A tryptophan on one of the target's helices lay within the site engaged by the starting antibody Fv, among tyrosines and charged side chains. The target was an XRE family transcriptional regulator from Priestia, possibly a single domain of it. All structures and binding effects reported here were computed, not measured.

Target sequence: MLWQEKAKTKLGKFLHKYDIPQSELHKWTNKYVSQTMISRMCVEKEYTPTTDKVNAILKALRKYVDNDVTYEDFWM

Starting Fv: VH: EVQLQQSGAELVRPGALVKLSCKASGFTITKRWIHWVKQRPEQGLEWIGWIFVVNGRTIYDPRFRGKASITADTSSNTAYLQLSSLTSEDAAVYYCATDDKGSVLSFAYWGQGTTLTVSA VL: DIQMTQSPSSLFASLGGKVTITCKASQDINDFVAWFQHKPGKGPRLLIHYTSELAPGIPSRFSGSGSGRDYSFSISNLEPEDIATYYCLQFDDVPTFGGGTKLEIK

Folding the sequences together gives this model.
């Protein structure tokens, strides 16, 4: 399956850009955000995650990848 | 066939500066975290810091700030550890390490180590 | 800074036996623990990642468990090649190693 089919959203493209597996991001959130939910965040442009899930993703990415990522980088 | 090849042993004087290298083969370091680890026989292993090569972000253990500087050169596929103001406390074996593509931050692959000796 | 207190500092064990090594963190580290084998003259070898996940190529006689602040690592069916020093590492924050455990087999 082409990466473009698995990474339709800004978050999906970010994970692809940095070679971050969805399974690792799941673990980085201390499993708080499920792999199914991360997959949806990466492929479903209409999917609106709750604030707590968004914050867990942002915290994980800031910790290990880039301290300067914001909500607006992925959900605007 | 991921390999990390480190530079050879170094003998340096106190107060000097040294730059150790860690050349990767079998993968491109660009999207990897490269770690550096210090090993003294009676002190065990000490994590020095990492670099996420693609964006240049470094993080250091506080004990190595001002002592260590981690850099990388994607064109040569090589990471570097620079140590300044050397003392006998810096004499050690230094390792570089990196993750497996599917398991980031795992320390899955290690170099062979570089022995640093500091003598007057 | 998260401290990892590793116990014991040294062990003697018999071939075919089982040993257990523990690490206690100074705060919850949320299963972000790895375990390494280190032999003189070689780089360390990753055995266990994320508390209990066997690294590729590592035999199942190596195992890990724990949660919160308390983590354990075990080797069963001890073999002569297991003579080494073992380290835990937390990576929930700035990574820190435990003090190490030297395993000797008679």
């Amino acid at each position: 399956m082409l990466w473009q089919e698995k990474a339709k959203t800004k978050l999906g493209k970010f994970l692809h850009k940095y070679d971050i597996p969805q399974s690792e991001l799941h673990k980085w959130t201390n499993k708080y955000v499920s792999q199914t939910m991360i997959s949806r965040m990466c492929v479903e442009k209409e999917y609106t995650p709750t604030t707590d899930k968004v914050n867990a993703i942002l915290k994980a990415l800031r910790k290990y990848v880039d301290n300067d990522v914001t909500y607006e980088d992925f959900w605007m | 066939e991921v390999q990390l090849q480190q530079s050879g042993a170094e003998l340096v004087r106190p107060g000097a500066l040294v730059k150790l290298s860690c050349k990767a083969s079998g993968f491109t370091i660009t999207k990897r975290w490269i770690h550096w680890v210090k090993q003294r026989p009676e002190q065990g292993l000490e994590w020095i810091g990492w670099i996420f090569v693609v964006n240049g972000r470094t993080i250091y253990d506080p004990r190595f700030r001002g002592k260590a500087s981690i850099t990388a050169d994607t064109s040569s596929n090589t990471a570097y550890l620079q140590l300044s103001s050397l003392t006998s406390e810096d004499a050690a074996v230094y390792y570089c390490a990196t993750d497996d593509k599917g398991s980031v931050l795992s320390f899955a692959y290690w170099g062979q180590g570089t022995t640093l000796t500091v003598s007057a | 800074d998260i401290q990892m207190t590793q116990s014991p500092s040294s062990l003697f064990a018999s071939l075919g036996g089982k040993v257990t090594i523990t690490c206690k963190a100074s705060q919850d580290i949320n299963d972000f623990v790895a375990w390494f084998q280190h032999k003189p003259g070689k780089g360390p070898r990753l055995l266990i990642h994320y508390t209990s996940e066997l690294a590729p190529g590592i035999p199942s006689r190596f195992s890990g468990s724990g949660s919160g602040r308390d983590y354990s690592f075990s080797i069963s069916n001890l073999e002569p090649e297991d003579i080494a020093t073992y380290y835990c590492l937390q990576f929930d924050d700035v990574p820190t190693f435990g003090g190490g455990t030297k395993l000797e087999i008679k």

Binder residues are marked HC (heavy chain) or LC (light chain), and unmarked residues belong to the target. Numbering is sequential along each chain and follows no antibody scheme. Each variant carried one substitution and was compared with the incumbent, the best design up to that point, beginning with the starting Fv.

HC Asn55Trp, in CDR-H2, was predicted to weaken binding greatly. The asparagine had donated a hydrogen bond to the backbone of Val65. The variant could not be placed reliably on the target, so its contacts were unknown, but a bulky indole was probably a poor replacement for a small amide so near the target's main chain.

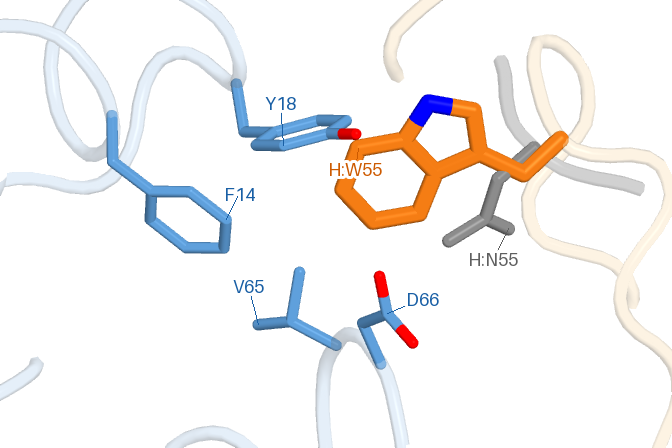
HC Asn55Trp is overlaid on the incumbent's pose near Phe14, Tyr18, Val65 and Asp66, with the old side chain gray, the new one orange and target residues blue. These views use one predicted model apiece and draw its polar contacts as dashes; only those that persist from model to model count as bonds in the text.

HC Asp100Asn, in CDR-H3, left predicted binding essentially unchanged. Neither residue made a persistent contact with the target, which suggested that the negative charge here mattered little to the interface. The incumbent was kept.

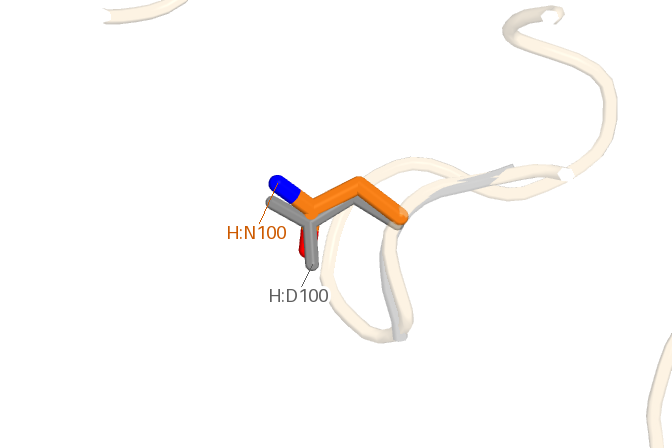
HC Asp100Asn is shown with no target residue close enough to be drawn.

HC Lys31Tyr, in CDR-H1, was computed to be highly unfavorable. The lysine had formed a salt bridge with Asp19, hydrogen-bonded to the backbone of Lys17 and rested against Lys17, Tyr18 and Asp19. No dependable binding geometry emerged for the variant. The likely cause was the loss of a flexible, positively charged side chain suited to both a carboxylate and a backbone carbonyl.

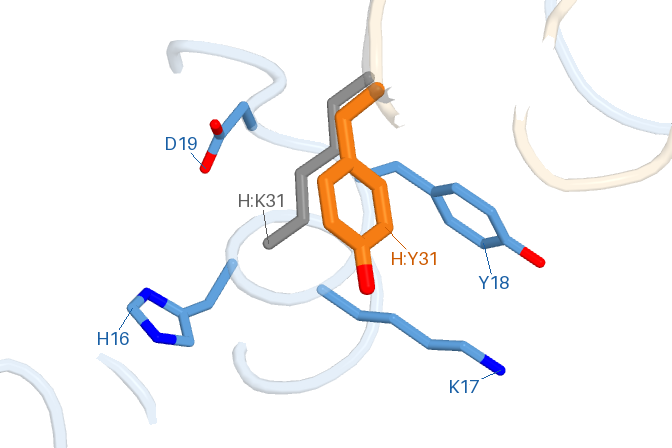
HC Lys31Tyr is overlaid on the incumbent's pose beside His16, Lys17, Tyr18 and Asp19.

With HC Phe52Tyr, in CDR-H2, predicted binding was much weaker. The phenylalanine had lain against Tyr18 and Val65, and the variant's position on the target was too uncertain to interpret. As only a hydroxyl had been added, this nonpolar patch may have offered it neither room nor a hydrogen-bonding partner.

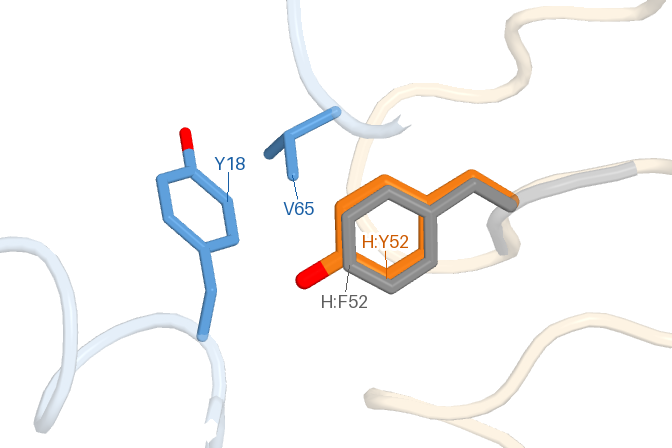
HC Phe52Tyr is overlaid on the incumbent's pose next to Tyr18 and Val65.

HC Val104Pro, in CDR-H3, was predicted to improve binding. Proline preserved the valine's packing against Glu24 and Trp28 and also reached Pro21. Its compact ring appeared to cover this surface more fully, and its restricted backbone may have steadied the loop. This variant became the incumbent.

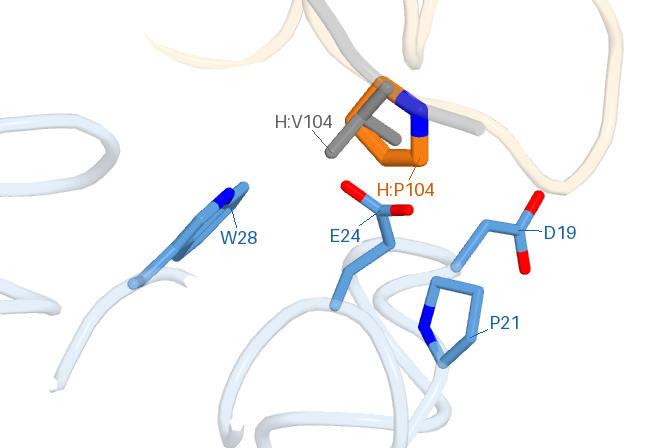
HC Val104Pro is shown with Asp19, Pro21, Glu24 and Trp28.

LC Phe91Ala, in CDR-L3, was expected to hurt binding severely. The backbone hydrogen bond from this position to Tyr64 survived, and the changes appeared elsewhere. LC Tyr50 lost its hydrogen bonds to Glu24 and Trp28 and came to touch target Lys31, while HC Leu105 parted from Trp28. The phenyl ring therefore seemed to act indirectly, supporting neighboring binder residues in their contact positions.

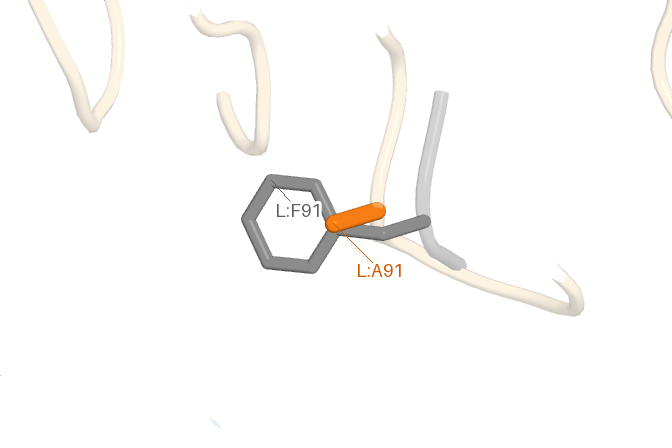
LC Phe91Ala is shown without target residues, none being near enough to draw.

LC Phe32Lys, in CDR-L1, was predicted to strengthen binding. The phenylalanine had packed against Lys27 and Trp28. Lysine gave up the Lys27 contact but still lay along Trp28, and it added hydrogen bonds to the Trp28 backbone, target Asn30 and Tyr64. A hydrocarbon stem ending in a hydrogen-bond donor apparently suited this mixed surface well enough to outweigh the nearby like charge of Lys63. The new incumbent carried both HC Pro104 and LC Lys32.

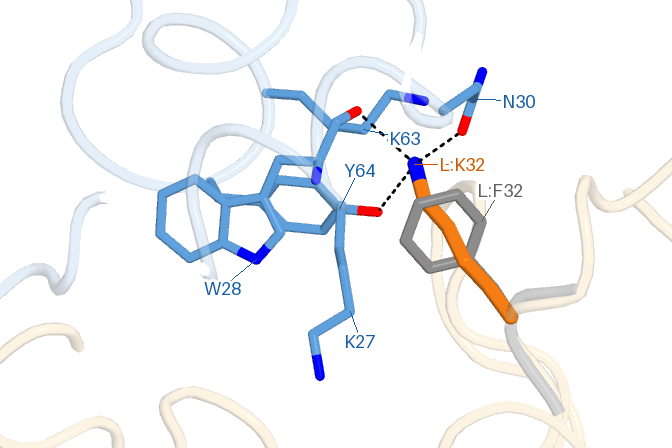
LC Phe32Lys is shown among target Lys27, Trp28, Asn30, Lys63 and Tyr64.

HC Trp50Phe, in CDR-H2, was predicted to impair binding substantially. Tryptophan had packed against Tyr64, whereas the smaller ring only grazed it. HC Arg57 also lost its hydrogen bond to the Lys63 backbone, HC Leu105 its contact with Trp28, and LC Tyr50 its packing against Glu24. Aromatic character alone was insufficient, and the full reach of the indole was probably needed to seat Tyr64.

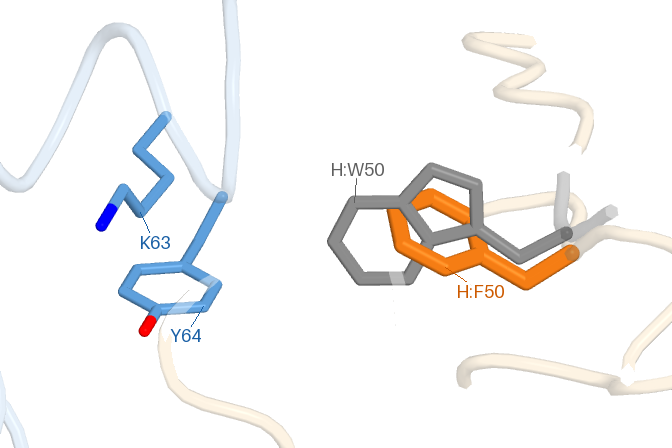
HC Trp50Phe is shown beside Lys63 and Tyr64.

LC Asn30Thr, in CDR-L1, was computed to be roughly neutral. In the incumbent, the asparagine simply touched target Asn30. Threonine retained that contact and added a hydrogen bond to the same residue, but LC Lys32 lost its bond to Tyr64. The gain and loss may have canceled, and the substitution was not adopted.

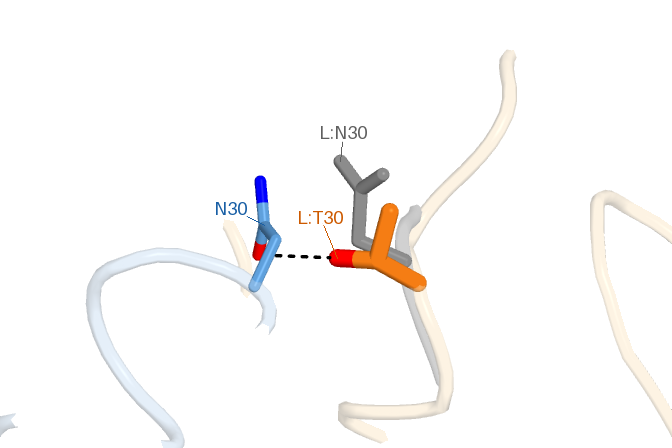
LC Asn30Thr is shown opposite target Asn30.

For LC Phe91Leu, predicted binding was weaker. As with alanine, the backbone hydrogen bond to Tyr64 persisted while LC Tyr50 lost its bonds to Glu24 and Trp28 and met target Lys31. LC Tyr50 also stopped packing against Glu24, although HC Leu105 stayed on Trp28. The milder penalty suggested that leucine's bulk supplied part of the support given by the phenyl ring.

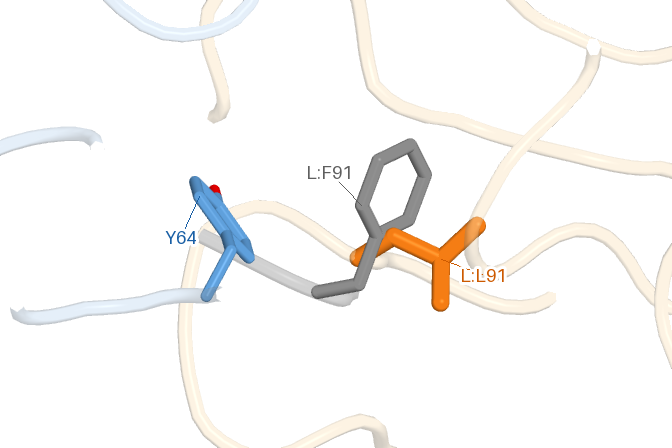
LC Phe91Leu is shown near Tyr64.

HC Arg57Ala, in CDR-H2, was computed to be unfavorable. Arginine had hydrogen-bonded to the backbones of Arg62 and Lys63, near the end of a helix, and had lain against Asp66 and Asn67 in the following loop. Alanine merely brushed Val65. Carbonyls at a helix end are good acceptors for a guanidinium group, and losing that pairing plausibly explained the result.

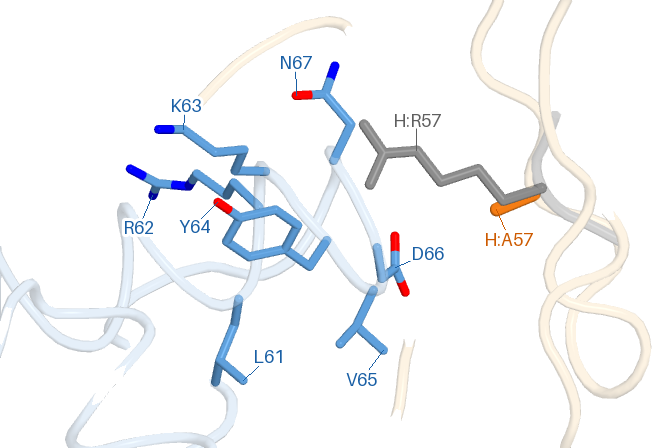
HC Arg57Ala is shown along the target segment from Leu61 to Asn67.

LC Tyr50Ser, in CDR-L2, was predicted to weaken binding sharply. Tyrosine had hydrogen-bonded to Glu24 and Trp28 while packing against Glu24 and Lys27. Serine held no lasting contact with the target, and HC Leu105 came away from Trp28. A hydroxyl was apparently of little use without the ring that carried it out to the helix.

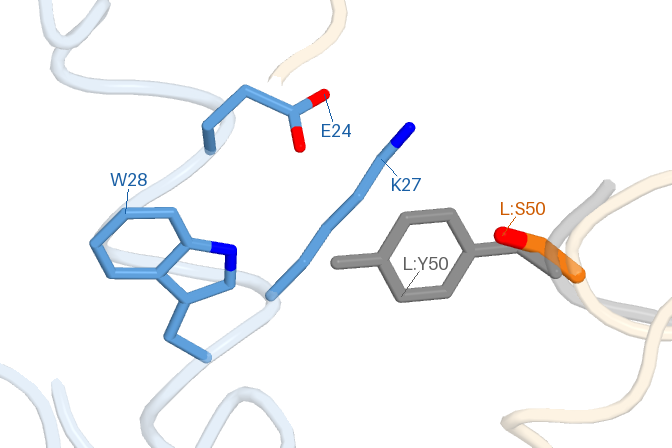
LC Tyr50Ser is shown facing Glu24, Lys27 and Trp28.

LC Asp92Pro, in CDR-L3, was computed to be strongly unfavorable. Aspartate had engaged Lys63 through both a salt bridge and a backbone hydrogen bond, whereas proline only packed against Tyr64. LC Lys32 no longer sat close to the like charge of Lys63, but LC Tyr50 lost its bond to Trp28. Proline removed the negative charge and constrained the backbone at once, so the two effects could not be separated.

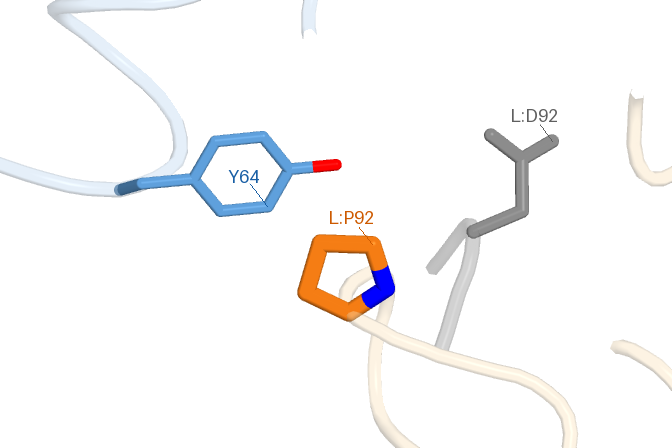
LC Asp92Pro is shown near Tyr64, with the incumbent overlaid on the variant's pose.

HC Lys31Glu was expected to hurt binding greatly. Glutamate made no stable target contact, forfeiting the salt bridge to Asp19 and the hydrogen bond to the Lys17 backbone. HC Lys101 paired with Asp19 instead, but HC Trp33 and HC Leu105 left Trp28, and HC Pro104 left Pro21. Together with the tyrosine variant, this pointed to a need for positive charge at HC position 31, with repulsion from Asp19 a possible added cost for glutamate.

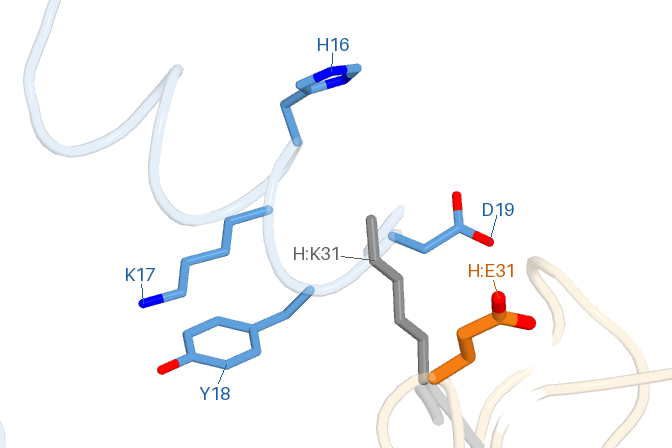
HC Lys31Glu is shown beside His16, Lys17, Tyr18 and Asp19.

HC Leu105Tyr, in CDR-H3, was predicted to impair binding. Leucine had touched both Trp28 and Tyr64, while tyrosine retained only Tyr64. HC Ser103 gained packing and a hydrogen bond with Glu24, but HC Pro104 lost Pro21 and Glu24, and HC Trp33 lost Trp28. The larger ring seemed to fit poorly between the target's aromatic residues and to displace the loop.

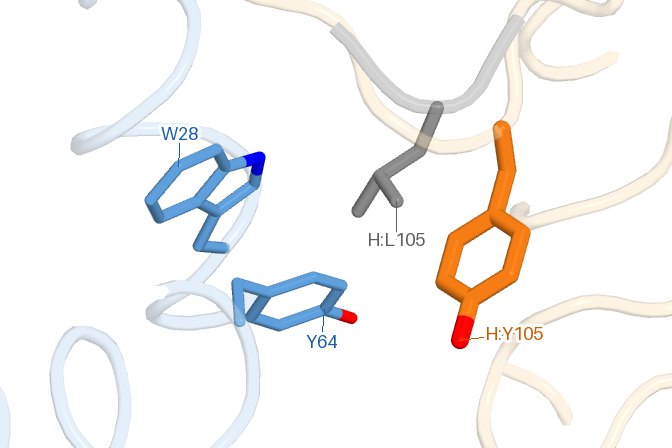
HC Leu105Tyr is shown with Trp28 and Tyr64.

With LC Tyr50Val, predicted binding was far weaker. Like serine, valine kept none of the tyrosine's contacts with Glu24, Lys27 and Trp28. HC Leu105 again separated from Trp28, LC Lys32 lost its hydrogen bond to the Trp28 backbone, and LC Phe91 lost its backbone bond to Tyr64. A short nonpolar side chain thus appeared no better able to reach the helix than a short polar one.

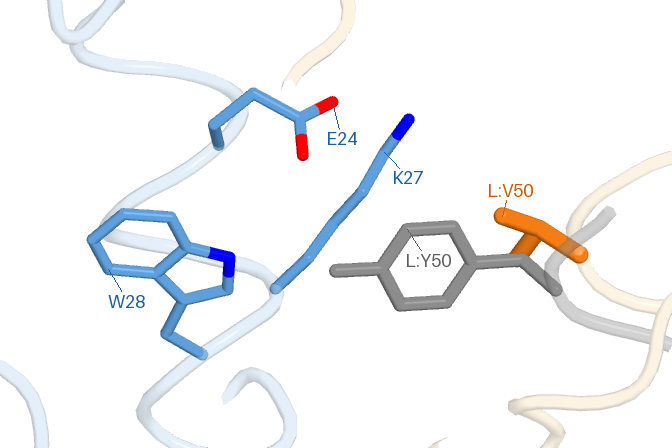
LC Tyr50Val is shown opposite Glu24, Lys27 and Trp28.

LC Tyr50Met was predicted to impair binding severely. Methionine was long enough to pack against Lys27, but it did not reproduce the contact with Glu24 or the hydrogen bonds to Glu24 and Trp28. Taken together, the substitutions at this position suggested that reach and a hydrogen-bonding tip were both needed, a combination that tyrosine provided.

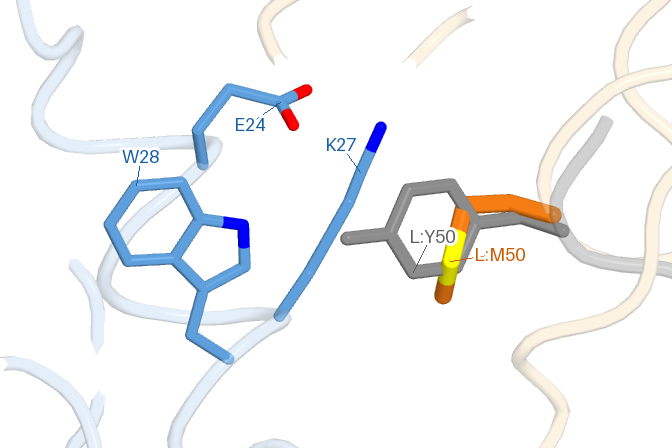
LC Tyr50Met is shown near Glu24, Lys27 and Trp28.

The best design overall was the starting Fv with HC Val104Pro and LC Phe32Lys. Its predicted binding was much stronger than that of the starting design, and its interface was modeled with confidence.

Final Fv: VH: EVQLQQSGAELVRPGALVKLSCKASGFTITKRWIHWVKQRPEQGLEWIGWIFVVNGRTIYDPRFRGKASITADTSSNTAYLQLSSLTSEDAAVYYCATDDKGSPLSFAYWGQGTTLTVSA VL: DIQMTQSPSSLFASLGGKVTITCKASQDINDKVAWFQHKPGKGPRLLIHYTSELAPGIPSRFSGSGSGRDYSFSISNLEPEDIATYYCLQFDDVPTFGGGTKLEIK

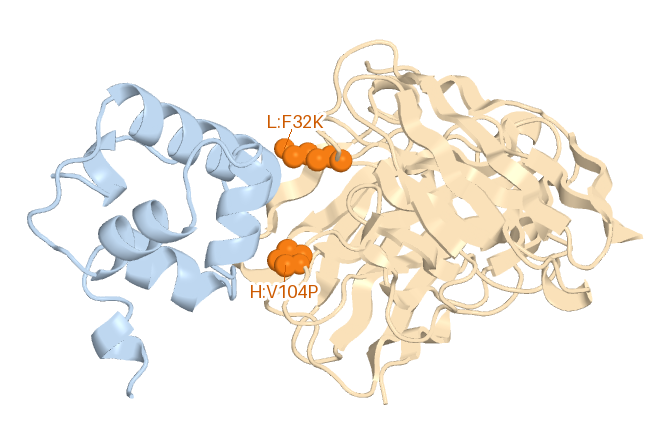
The whole final complex is shown with the target pale blue, the binder pale orange and the side chains of HC Pro104 and LC Lys32 as orange spheres.

The predictions favored a binder that closely surrounded Trp28 and Tyr64. This called for a compact proline at HC 104, a leucine spanning both rings at HC 105, a full-sized indole at HC 50, and a lysine at LC 32 that combined packing with hydrogen bonding. Tyrosine at LC 50 engaged Glu24, Lys27 and Trp28, apparently supported by phenylalanine at LC 91. HC Trp33 also touched both central aromatic residues but was never varied.

Around this core, the predictions favored complementary charges: lysine at HC 31 for Asp19 and aspartate at LC 92 for Lys63. They also favored side chains that donated hydrogen bonds to the target's backbone, namely HC Asn55 and HC Arg57, and a nonpolar phenylalanine at HC 52 against Tyr18 and Val65. HC 100 and LC 30 tolerated the conservative changes tried. The changes to avoid were removing or reversing the paired charges, shrinking HC Trp50, HC Arg57 or LC Phe91, replacing the phenol at LC 50, and adding bulk at HC 55 or HC 105 or a hydroxyl at HC 52.